The target is a DUF1993 domain-containing protein from the fungal family Nectriaceae.

Target sequence: MHTFSLYDGAIPHALASLDALSHLFDKMEAHAAQSKTSVDTLVTASLAPDMFPFAVQVYIASNMALSIAAHLGGIQPPSALVVQPGDLKTLDDLRRHVDAVRDMVKRVDRQKLVDPTAEVTWNMGPVEKKTSSAYGFLNGFAIPNMYFHVVTAYDILRNSGVEIGKTDYLDHFLGRYLA

The binder is a 73-residue minibinder with the starting sequence: DDDDDDDDADDAFLQILKEAMLPAFDTRIDYLKDRDPEMAEILKKVKDALKNADDDDLEDAIAEAYKYLFFYM

Predicted starting complex, target first:
């Protein structure tokens, strides 16, 4: 009998999000080279004056992937990965951070994930939040928030003229399940 | 405040981030003023600290402001 676990709904999708970000970084470098512009203008671009720039969108998305591994997978992030939003200022900074987070997420042991019904407690700024289940943390917060920021990062690049389409995002998720 | 050539690019990035955060605070304060006035007053104080941060304090002010805006931006 085949059943799906909390791991199956969490870890492949965290990894897919990180892979999508790495792919976007490759597209940024290609665009900058092709247009003879600095990649730095893309790193600081945003969709609106009151929205975070690309660098911080990536920071949030990758931190959500790390939070999934930490809260659900029992991973203890090393202090070098506990960074502030202003710390990742260049494309090289972003790529190194995403690569390091990917390595940590890959260490999650399927047999050591928390029970789907376990409570999860975390801090959102000065406020402690709690969900009554790990399933609820994952599906009600971590995944939607991670995808929001990956897609916002994608949209910043698209709006800036980078040659990307929906498959540059979606293939990293769907490709894991195609026959 | 003597200029250090090493810091000019870092200062530019942090200023861009500050300039995005300040209007985000205004949007959030306006939403909260009738729903959670205690939090709205806290956000006003955090926004003012960010707005008034000098170059030496800016990185810490951004890190503090981010804690309150993370969920809303």

The site on the target includes the P49–P53 loop, helical residues such as V56, Y59, I60 and F141, the Q84–K89 stretch, and M124–P126. The binder faces it mainly with its first and third helices. All structures here are models, and every effect on binding is calculated rather than measured. Each mutant is compared with the parent sequence, the best design up to that point.

## Mutant 1: L14Q+A63E

L14, in the binder's first helix, rests against target K89, and A63, in its third, against target Q84. The pair is predicted to be neutral and is not kept. Q14 only grazes target G86, E63 still meets Q84, and binder D10 gains a salt bridge to K89. Both positions seem to tolerate polar side chains, though losses and gains may cancel.

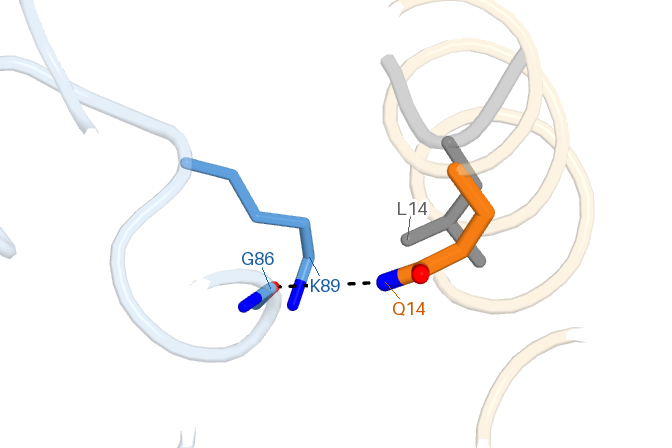
L14Q near target G86 and K89, with the old side chain gray, the new one orange and target residues blue. These views use one predicted model apiece and draw its polar contacts as dashes; some don't hold up in repeat predictions, and the text doesn't count them.

## Mutant 2: F13N+K67Y

Binder F13 lies across target T44, A55, G86 and K89, while K67 brushes target M124–P126. Computed binding is essentially unchanged, so the parent sequence stays. N13 trades the ring's contacts for a hydrogen bond to the K89 backbone, and Y67 settles against M124 and G125. These gains may offset the lost packing, which includes binder F71 on M124.

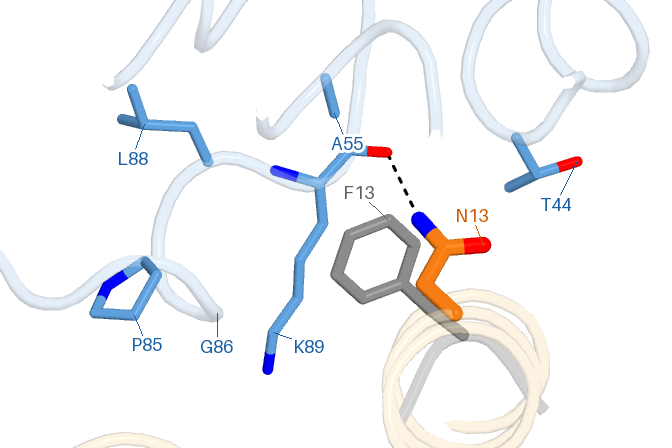
F13N with target T44, A55, G86 and K89.

## Mutant 3: D10T+Y66L

D10, in the binder's opening loop, touches target K89. Binder Y66 reaches target F52, Y59, I60 and P85. Predicted binding is weaker, and the mutant is dropped. T10 still touches K89, but L66 retains only F52 and P85. The likely cost is that leucine, although hydrophobic, cannot span the patch as the ring does.

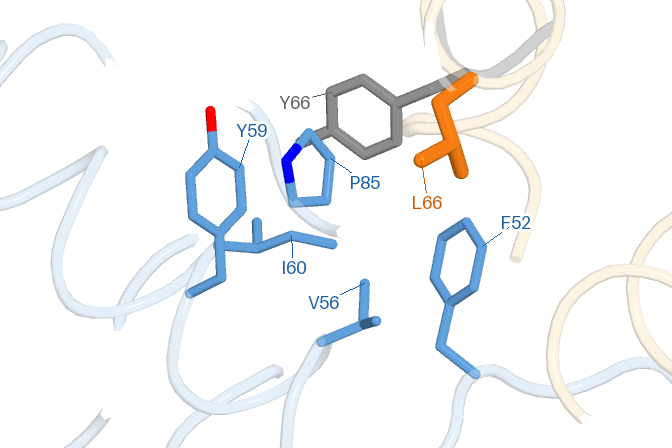
Y66L with target F52, Y59, I60 and P85.

## Mutant 4: T27S+E59L

Binder T27 skims target D50. Binder E59 forms a salt bridge with target K89 but also sits near the like charge of target D87. The combination is predicted to be neutral and is set aside. S27 makes no lasting contact, and L59 leans on target G86. Removing an attraction and a repulsion together plausibly leaves little net change.

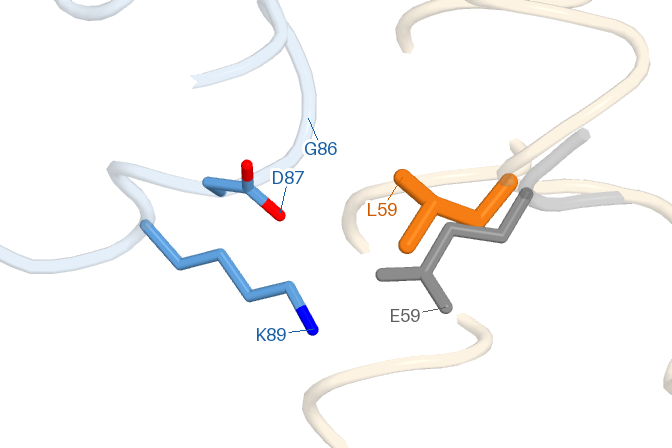
E59L with target G86, D87 and K89.

## Mutant 5: A20Y+A24Y

Both alanines are in the binder's first helix, A20 lightly touching target P49, D50 and M51, and A24 just reaching D50. Computed binding goes down sharply, and neither mutation is kept. The complex cannot be modelled reliably, so there are no new contacts to read. One possibility is that two tyrosines are too bulky this close to the loop.

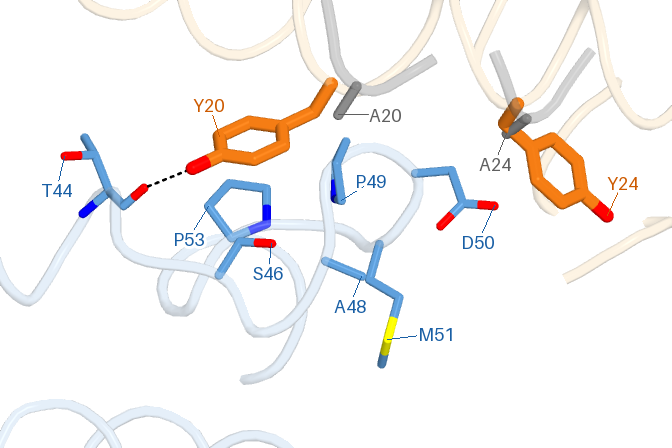
A20Y+A24Y beside target P49, D50 and M51.

## Mutant 6: L17Y+Y66K

Binder L17 sits against target F52, P53 and V56, and binder Y66 covers the adjoining patch, sharing F52. This mutant is predicted to bind far more weakly and is discarded. Its placement on the target is uncertain. A larger side chain at 17 and a charge at 66 could each disturb this mostly nonpolar surface.

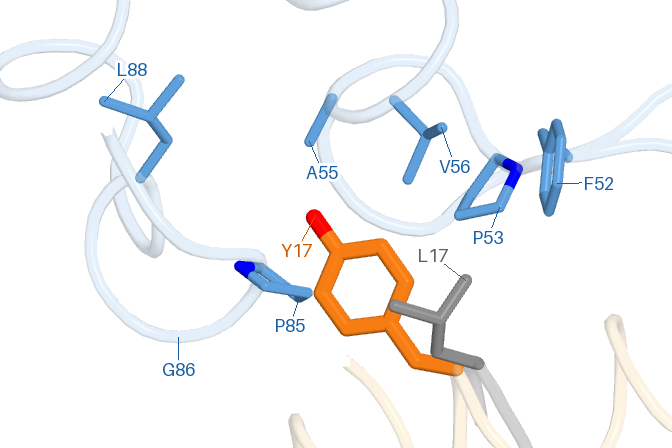
L17Y with target F52, P53 and V56.

## Mutant 7: L17E+A63N

Here the binder mutations replace the leucine on target F52, P53 and V56 and the alanine beside target Q84. They are predicted to be strongly deleterious, and the parent sequence stands. No dependable binding mode emerges. Since position 63 accepted glutamate in mutant 1, I suspect L17E, which would put a carboxylate against nonpolar side chains.

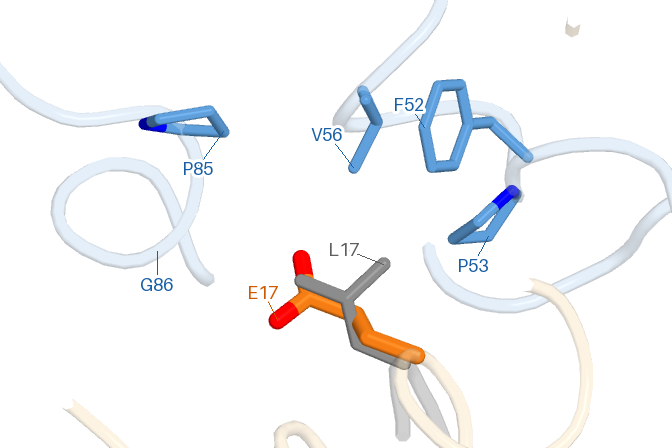
L17E with target F52, P53 and V56.

## Mutant 8: A20N+M21Q

Binder A20 is at the edge of target P49–M51, and its neighbor M21 lies against target F52. Predicted binding is much weaker, so the pair is rejected. The model does not settle on a trustworthy complex. A polar glutamine may be a poor partner for the F52 ring, but this mutant cannot separate the two mutations.

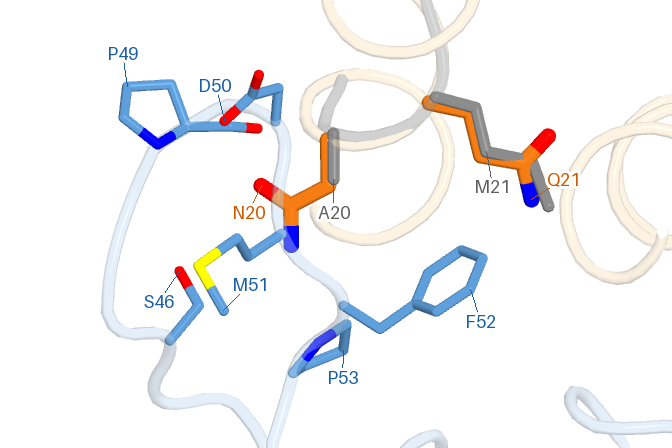
A20N+M21Q with target P49, D50, M51 and F52.

## Mutant 9: L17E+Y66V

Binder L17 and Y66 both contact target F52, with L17 extending to P53 and V56, and Y66 to Y59, I60 and P85. Computed binding falls steeply, and the mutant is dropped. Again the binder cannot be placed with confidence. Adding a charge at one position and shortening the other probably strips away much of the hydrophobic contact.

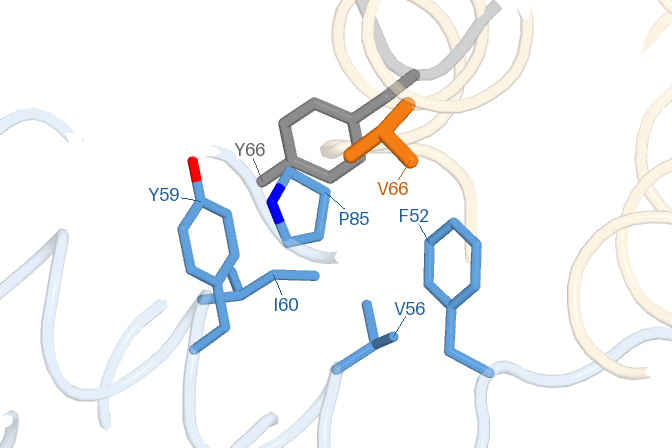
Y66V with target F52, Y59, I60 and P85.

## Mutant 10: A20N+P23I

Binder A20 makes glancing contact with target P49–M51, and P23, within the first helix, touches target D50. The pair is predicted to be beneficial and becomes the parent sequence. N20 hydrogen-bonds to the P49 backbone and I23 lies against both P49 and D50, although binder M21 loses target F52.

An amide suits a loop with exposed backbone, and replacing proline may also steady the helix. A20N is evidently acceptable in this context, which points toward M21Q as the problem in mutant 8.

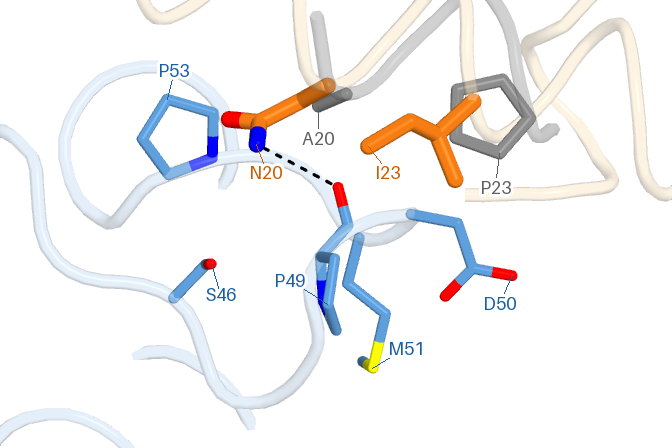
A20N+P23I with target P49, D50 and M51.

## Mutant 11: D10Q+L14Y

In the new parent sequence, binder D10 touches target K89, and L14 touches both G86 and K89. Computed binding goes down, and these mutations are not kept. Q10 and Y14 preserve those contacts and Y14 adds a hydrogen bond to K89, but binder E59 loses its salt bridge there. That exchange may be unfavorable, though mutant 4 lost the bridge without a net cost, so the contacts do not fully explain the result.

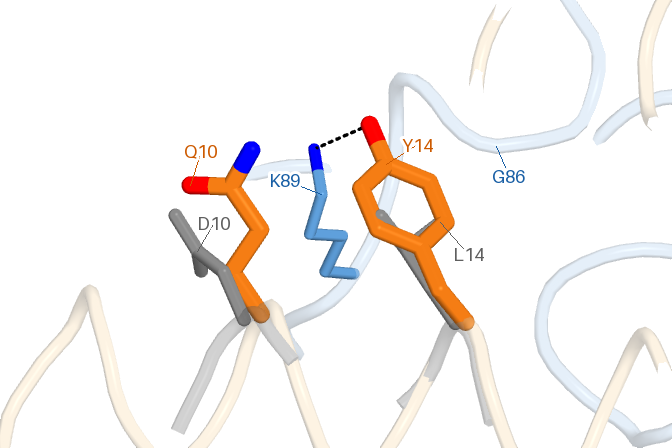
D10Q+L14Y with target G86 and K89.

## Mutant 12: T27D+Y66H

Binder T27 is just within reach of target D50, while Y66 spans target F52, Y59, I60 and P85. The mutant is predicted to bind more weakly, leaving the parent sequence in place. D27 brings a negative charge near D50, and the smaller, more polar H66 keeps only P85. Repulsion and lost packing could both contribute.

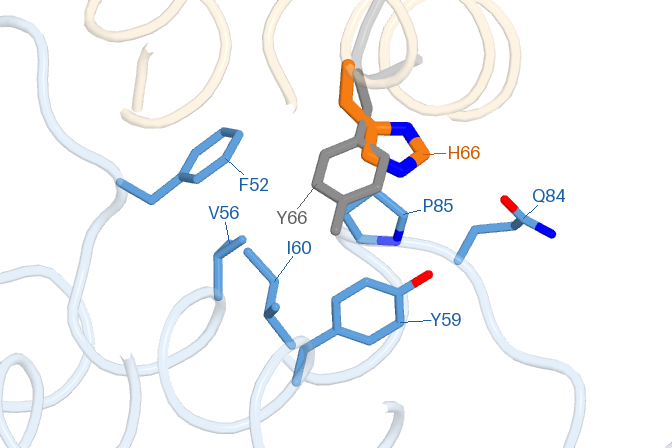
Y66H with target F52, Y59, I60 and P85.

## Mutant 13: F71P+M73N

At the end of the binder's third helix, F71 contacts target M124 and F141, and the terminal M73 contacts target D50, M51 and F52. Predicted binding is stronger, and both mutations are carried forward. P71 keeps only M124, while N73 hydrogen-bonds to the D50 backbone and stays against F52.

The neighbors shift too: binder N20 gains a hydrogen bond to the M51 backbone, T27 meets D50, and L69 picks up F52 as L17 loses it. A better fit around this loop probably outweighs the lost ring, though neither mutation can be credited alone.

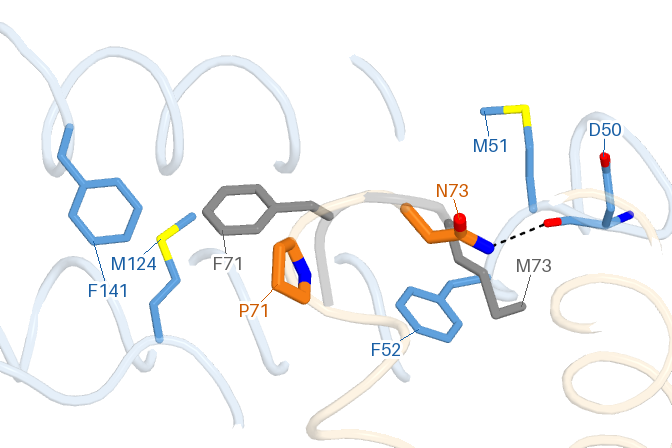
F71P+M73N with target D50, M51, F52, M124 and F141.

## Mutant 14: L17W+A24N

Binder L17 now touches target P53 and V56, and A24 rests on target D50. This pair is predicted to be deleterious and is discarded. W17 extends to target F52, P85 and G86, and N24 hydrogen-bonds to the D50 backbone, but binder F13 loses G86 and T27 loses D50. The larger side chains may displace their neighbors, so added contacts need not mean a better fit.

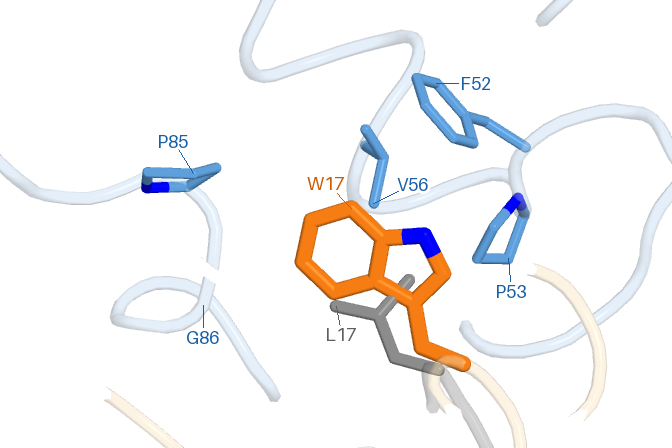
L17W with target F52, P53, V56, P85 and G86.

## Mutant 15: I23N+Y66V

Binder I23 lies along target P49 and D50, and Y66 still covers target F52, Y59, I60 and P85. Computed binding goes down, so the parent sequence is retained. N23 keeps its loop contacts and adds a hydrogen bond to the P49 backbone, whereas V66 holds only P85. Lost packing at 66 is the likelier cause, consistent with the leucine and histidine mutants.

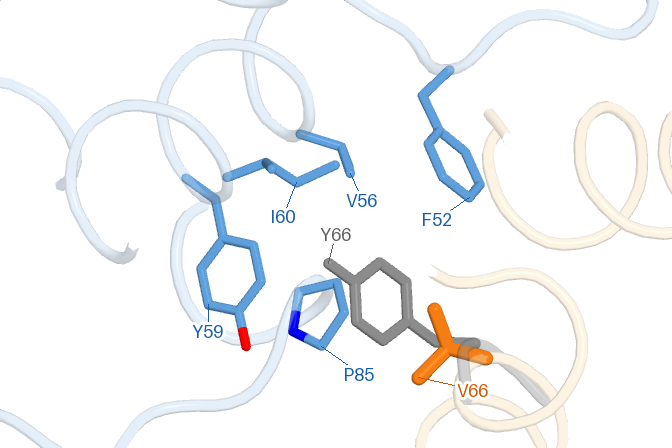
Y66V with target F52, Y59, I60 and P85.

## Mutant 16: D10T+M21F

Binder D10 contacts target K89, and M21 now only grazes target F52. The mutant is predicted to bind more tightly and becomes the parent sequence. T10 draws back from K89, F21 sits against F52, and binder F13 gains target L88. Aromatic contact with F52 is a plausible source of the gain, although D10T, also present in mutant 3, is never tested alone.

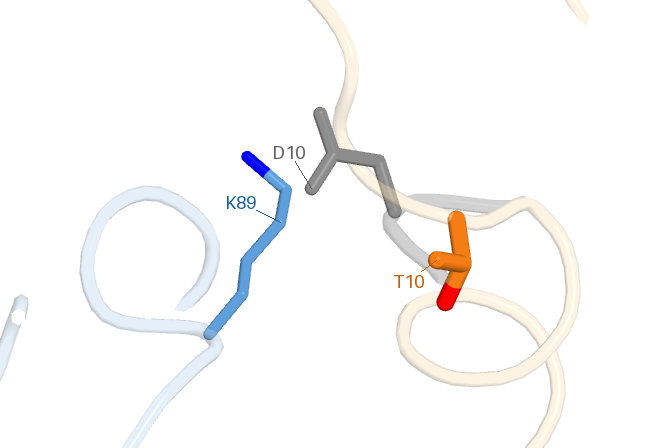
D10T beside target K89.

## What this target wants

The best design is mutant 16, which carries D10T+A20N+M21F+P23I+F71P+M73N. Its predicted binding is much stronger than that of the starting design, and its interface is modelled with confidence.

Final sequence: DDDDDDDDATDAFLQILKENFLIAFDTRIDYLKDRDPEMAEILKKVKDALKNADDDDLEDAIAEAYKYLFPYN

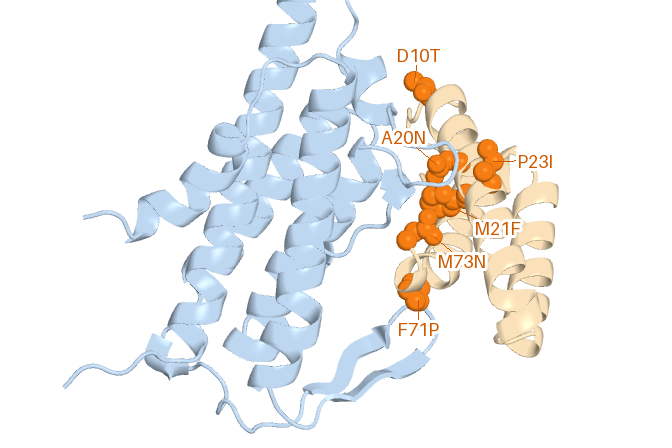
The final complex, with the target pale blue, the binder pale orange and side chains that differ from the start as orange spheres.

The predictions favor a hydrophobic center built around target F52. Binder Y66 spans F52, Y59, I60 and P85, F21 and L69 flank F52, and L17 meets target P53. Every mutant replacing Y66 or L17 is predicted to be worse, though always alongside another mutation. Binder F70, never varied, extends the surface to target I60, M124 and F141.

Along the target's P49–M51 loop, the predictions favor asparagines at binder positions 20 and 73 for backbone hydrogen bonds, with isoleucine at 23, a small residue at 24 and threonine at 27, which hydrogen-bonds to target D50 in the final model. Binder positions 13, 14, 59, 63 and 67 appear more forgiving, and 71 need not be aromatic.

The predictions argue against a smaller or charged side chain at binder position 66, charge or extra bulk at 17, paired tyrosines at 20 and 24, and probably glutamine at 21 or an acidic residue facing target D50.